# Substitutions in a minibinder for a Ferrimonas DUF3718 protein

The target is a DUF3718 domain-containing protein from Ferrimonas.

Target sequence: MKALLLGAIMALGCSTMAVAETRSIVAADDSMETRVCVQAATIPMRRFSKALRHNRLDYKIIGKHLRCNNEAVATFAARYNSDDRVANRLARYSNEEVRTKVKITELASLSGTLVISAN

Starting binder: DSEYEYQAQMRYYRIFENLVKNNPGLTEKDLKKKYYEIKKKAPKDKISQKYVLKYYKLFLKKLKKQQ

Every structure and every effect on binding described here comes from computation, not experiment.

## S2T/Y13E

Problem: What would you expect S2T/Y13E to do to binding strength, if anything?

Solution: Probably weaken it greatly, so the starting design stays. The variant has no reliable pose. Originally, binder Ser2 hydrogen-bonds to target His65, while Tyr13, in helix 1, lies against target Met32 and hydrogen-bonds to Asn55. Glutamate may replace that ring poorly, but either substitution could be responsible.

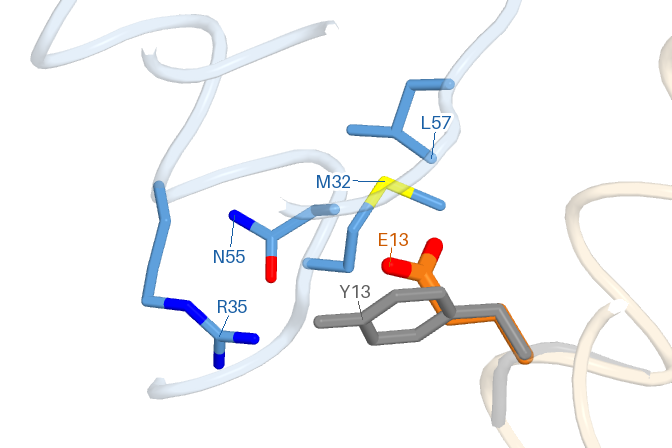
Y13E laid onto the starting pose near target Met32 and Asn55, with the old side chain gray, the new one orange and target residues blue. The close-ups each come from a single predicted structure, whose polar contacts are dashed; only those that persist from model to model count as bonds in the text.

## L58Q

Problem: Does L58Q weaken or strengthen the predicted association?

Solution: It weakens it sharply and is dropped. Binder Leu58, in helix 3, rests against target Asn55 and Arg56, whereas the glutamine variant cannot be placed with confidence. Although those neighbours are polar, a nonpolar side chain may fit against them better.

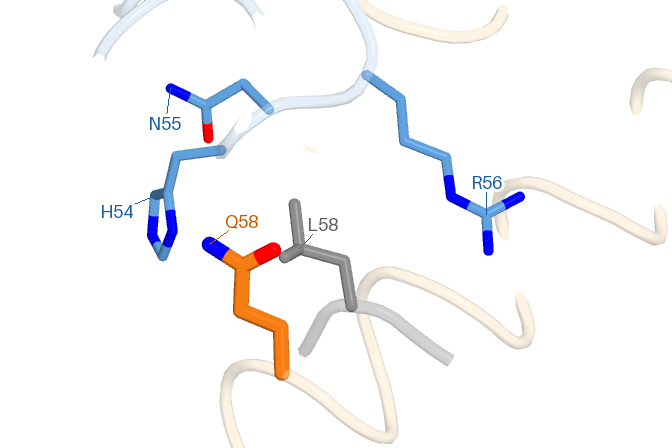
L58Q beside target His54, Asn55 and Arg56.

## Y13I/L58Y

Problem: Tell me plainly whether Y13I/L58Y helps or harms modelled binding.

Solution: It harms it badly, leaving no dependable pose, and is discarded. Isoleucine cannot make binder Tyr13's hydrogen bond to target Asn55, and tyrosine is much bulkier than Leu58. Their effects cannot be separated.

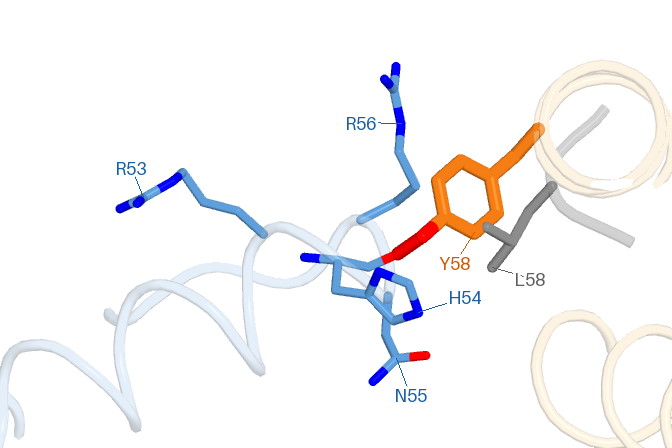
L58Y beside target His54, Asn55 and Arg56.

## K54R

Problem: What, if anything, should K54R do to binding?

Solution: Probably strengthen it, and this becomes the best design so far. Binder Lys54, in helix 3, only leans on target Arg56. Arginine keeps that contact and adds a hydrogen bond to the Arg56 backbone, plausibly through its longer reach and extra donors.

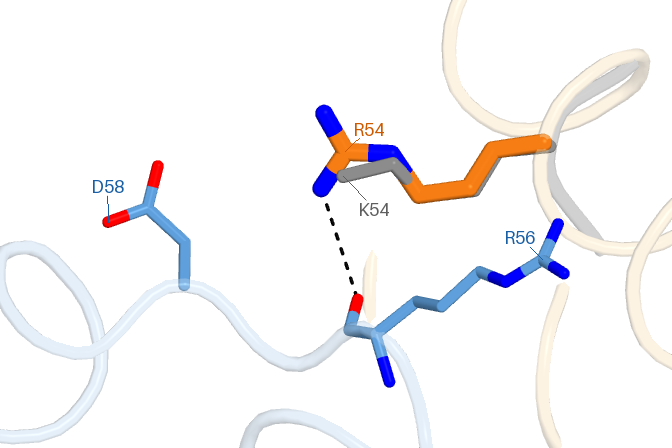
K54R with target Arg56 and Asp58.

## Y6F/L58F

Problem: Is the Y6F/L58F variant predicted to associate more weakly or more strongly?

Solution: Much more weakly, so neither substitution is kept. Binder Phe6, in helix 1, retains tyrosine's contacts with target Ile61, His65 and Leu66. Phe58 additionally reaches target His54, while binder Gln9 loses its hold on Ile61 and the Asp58 backbone. The larger residue at 58 may shift the binder, though this pair cannot establish that.

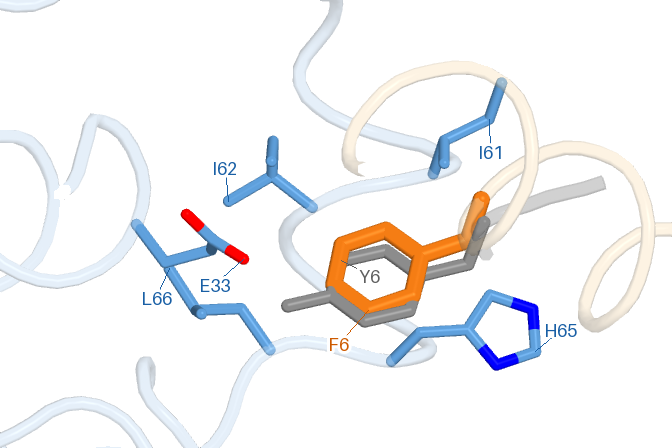
Y6F among target Ile61, His65 and Leu66.

## Q9K/K61W

Problem: Does Q9K/K61W help or harm computed binding?

Solution: It harms it severely and is rejected. In helix 1, binder Lys9 loses glutamine's packing against target Leu57 and moves its hydrogen bond from the Asp58 backbone to that of Arg56. In helix 3, Trp61 removes a positive charge near target Arg56 and touches His54. Any benefit appears outweighed, but neither substitution is isolated.

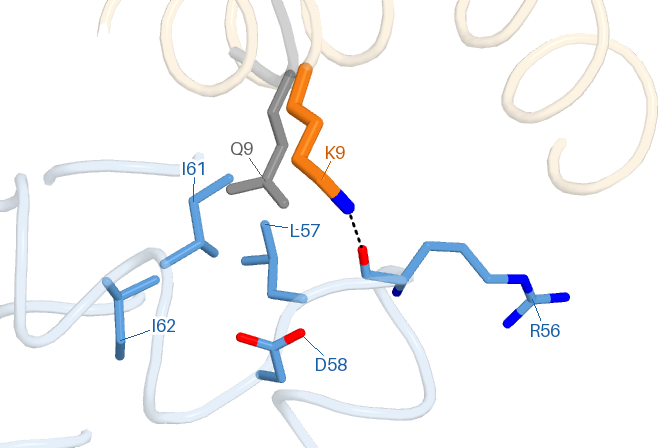
Q9K near target Arg56, Leu57, Asp58 and Ile61.

## Y6K

Problem: What effect on binding would you anticipate from Y6K?

Solution: Probably a large loss, so tyrosine stays. No credible pose emerges. Binder Tyr6 covers target Ile61, His65 and Leu66, a largely nonpolar patch that presumably suits a ring better than a flexible, charged chain.

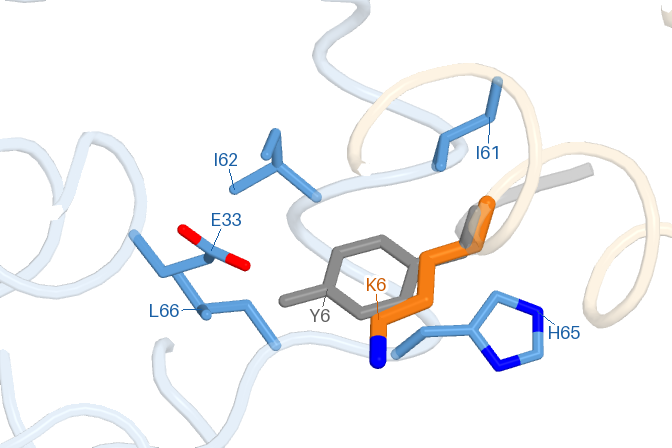
Y6K facing target Ile61, His65 and Leu66.

## K57R

Problem: Does K57R loosen or tighten the modelled association?

Solution: It does neither appreciably and is not adopted. Lysine and arginine at this helix 3 position both merely graze target Arg56, so the exchange probably has little to act on.

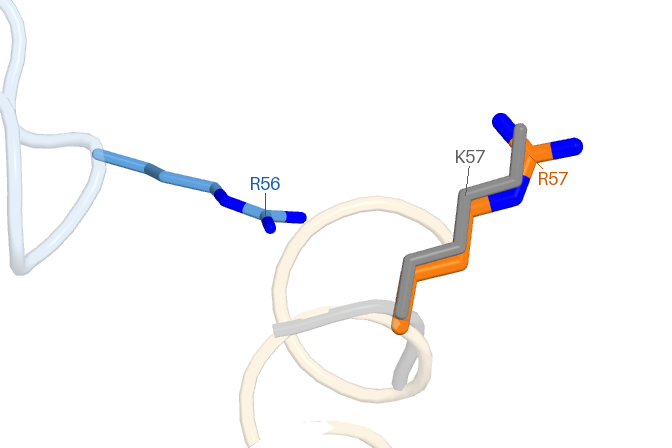
K57R near target Arg56.

## S2H/R14K

Problem: Say whether S2H/R14K helps or harms predicted binding.

Solution: It harms it greatly and is set aside. In the binder's opening loop, His2 loses serine's side-chain hydrogen bond to target His65 but gains one to Lys64. In helix 1, Arg14 only brushes target Glu33 in the best design so far, and Lys14 has no stable partner. These changes do not clearly explain so large a loss.

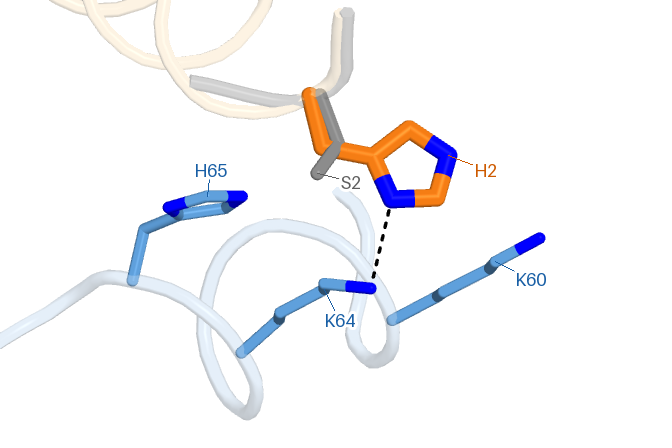
S2H beside target Lys64 and His65.

## L58I

Problem: How would you expect L58I to affect binding strength?

Solution: Probably reduce it sharply, so leucine remains. Binder Ile58 still meets target Asn55 and Arg56, but binder Gln9 loses its contacts with Ile61 and the Asp58 backbone. Isoleucine branches closer to the main chain, suggesting that shape matters here as well as nonpolar character.

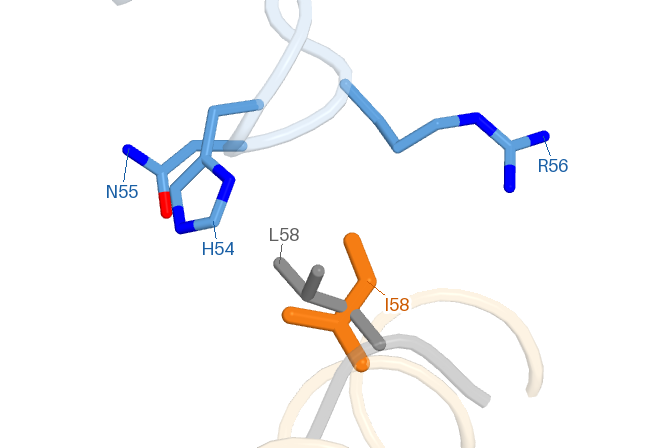
L58I against target Asn55 and Arg56.

## Q9Y

Problem: Does Q9Y weaken or strengthen the computed association?

Solution: It weakens it substantially and is not kept. Binder Tyr9 still packs against target Leu57 and Ile61 but lacks glutamine's hydrogen bond to the Asp58 backbone. Neighbouring binder Glu5 also leaves Ile61, so the rigid ring may fit awkwardly.

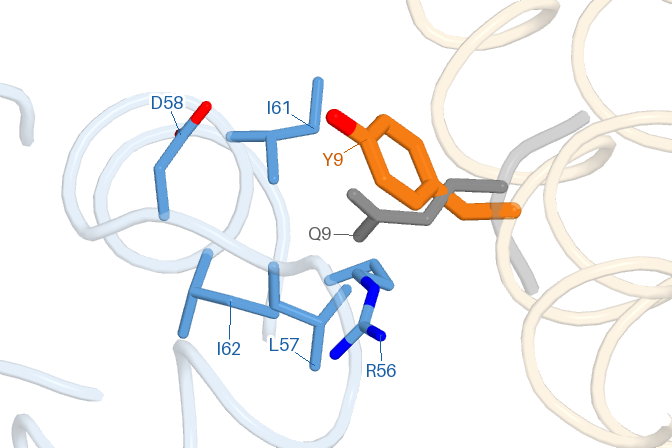
Q9Y near target Leu57, Asp58 and Ile61.

## R54E

Problem: Tell me whether R54E is predicted to help or harm binding.

Solution: Neither, really, and arginine is retained. Binder Glu54 trades packing and a backbone hydrogen bond with target Arg56 for a salt bridge to that residue. The two arrangements seem roughly equivalent despite the charge reversal.

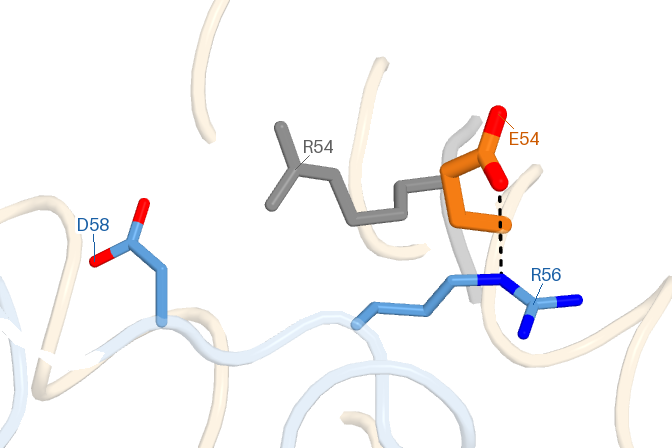
R54E with target Arg56 and Asp58.

## E17W

Problem: What is E17W likely to do to binding?

Solution: Probably weaken it greatly, so it is dropped. Binder Glu17, in helix 1, forms a salt bridge with target Arg35, whereas tryptophan rests against Asp30. The ring apparently cannot compensate for the lost charge pair.

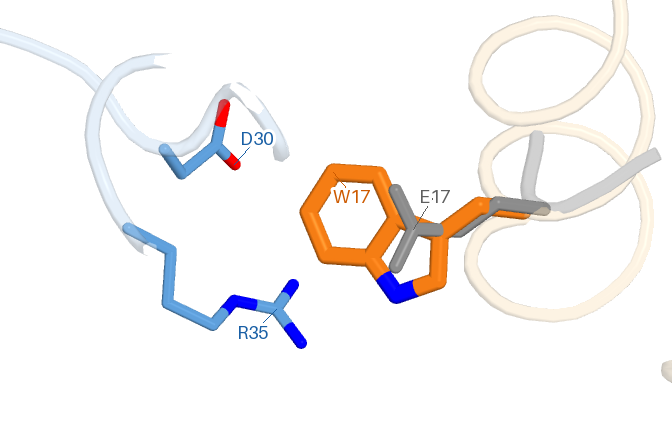
E17W near target Asp30 and Arg35.

## Y6F

Problem: Does Y6F alone weaken or strengthen the predicted association?

Solution: It does neither noticeably, and tyrosine stays. Binder Phe6 covers the same target residues, Ile61, His65 and Leu66, so the hydroxyl seems dispensable. This points to L58F as the likely cause of the loss in Y6F/L58F.

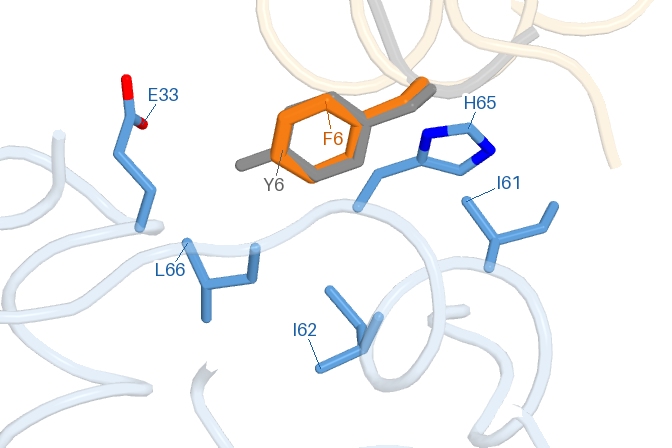
Y6F against target Ile61, His65 and Leu66.

## Q9M/M10F

Problem: Does Q9M/M10F help or harm modelled binding?

Solution: It helps, and this becomes the best design so far. Binder Met9 gives up the hydrogen bond to the target's Asp58 backbone but packs against Leu57, Asp58, Ile61 and Ile62. Next door in helix 1, Met10 meets only target Glu33, whereas Phe10 also reaches Met32, Leu57 and Ile62. Fuller coverage of this nonpolar surface is the likely reason, though the credit cannot be divided. Binder Tyr51 and Arg54 also gain polar contacts with target Asp58, but these appear in some much poorer variants too.

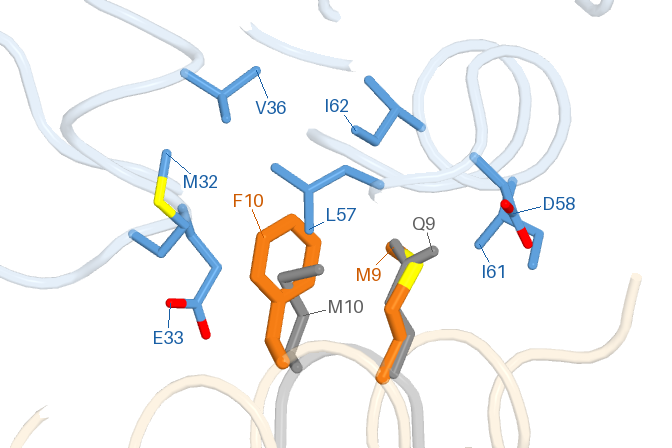
Q9M/M10F among target Met32, Glu33, Leu57, Asp58, Ile61 and Ile62.

## Y6F/M9R

Problem: What change in binding, if any, would you expect from Y6F/M9R?

Solution: Probably a large loss, so both substitutions are discarded. Binder Phe6 keeps its contacts. Arg9 gains a salt bridge to target Asp58 and a hydrogen bond to the Arg56 backbone, but both it and binder Phe10 lose Ile62. Since Y6F is neutral in the earlier background, the likelier cause is arginine's charge beside a nonpolar surface.

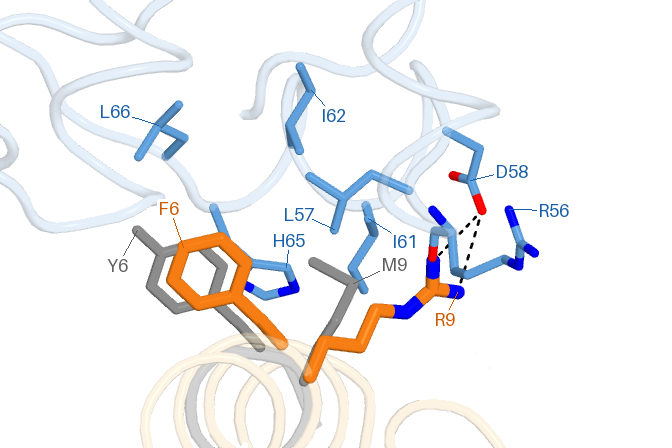
Y6F/M9R near target Arg56, Asp58, Ile61, Ile62 and His65.

## The resulting design

The best design overall carries Q9M/M10F/K54R. It has a confidently modelled interface and is predicted to bind far better than the starting design.

Final binder: DSEYEYQAMFRYYRIFENLVKNNPGLTEKDLKKKYYEIKKKAPKDKISQKYVLRYYKLFLKKLKKQQ

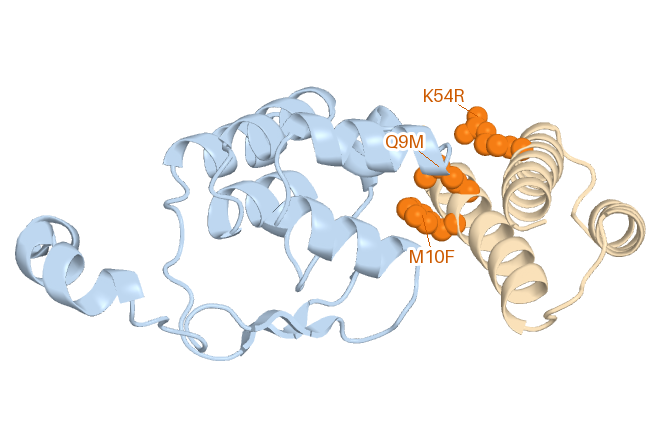
The whole final complex, with the target pale blue, the binder pale orange and the side chains that differ from the start as orange spheres.

## What this target wants

The predictions favor nonpolar coverage by helix 1. Binder position 6 suits an aromatic ring, tyrosine or phenylalanine, over target Ile61, His65 and Leu66. Met9 and Phe10 together cover the surface around target Met32, Leu57, Ile61 and Ile62. Binder Tyr13 is worth retaining against target Met32 and Asn55, although it is replaced only in paired substitutions, and position 17 favors glutamate opposite target Arg35.

In helix 3, the predictions favor leucine at position 58, against target Asn55 and Arg56. Position 54 does better with arginine than lysine, with glutamate about as good as arginine, while position 57 accepts either lysine or arginine.

They disfavor lysine at binder position 6, tyrosine at 9, tryptophan at 17 and even a close relative of leucine at 58. Positive charge at 9 also looks unfavorable, though it appears only in pairs. A new salt bridge or hydrogen bond seems a poor trade when it costs nonpolar packing.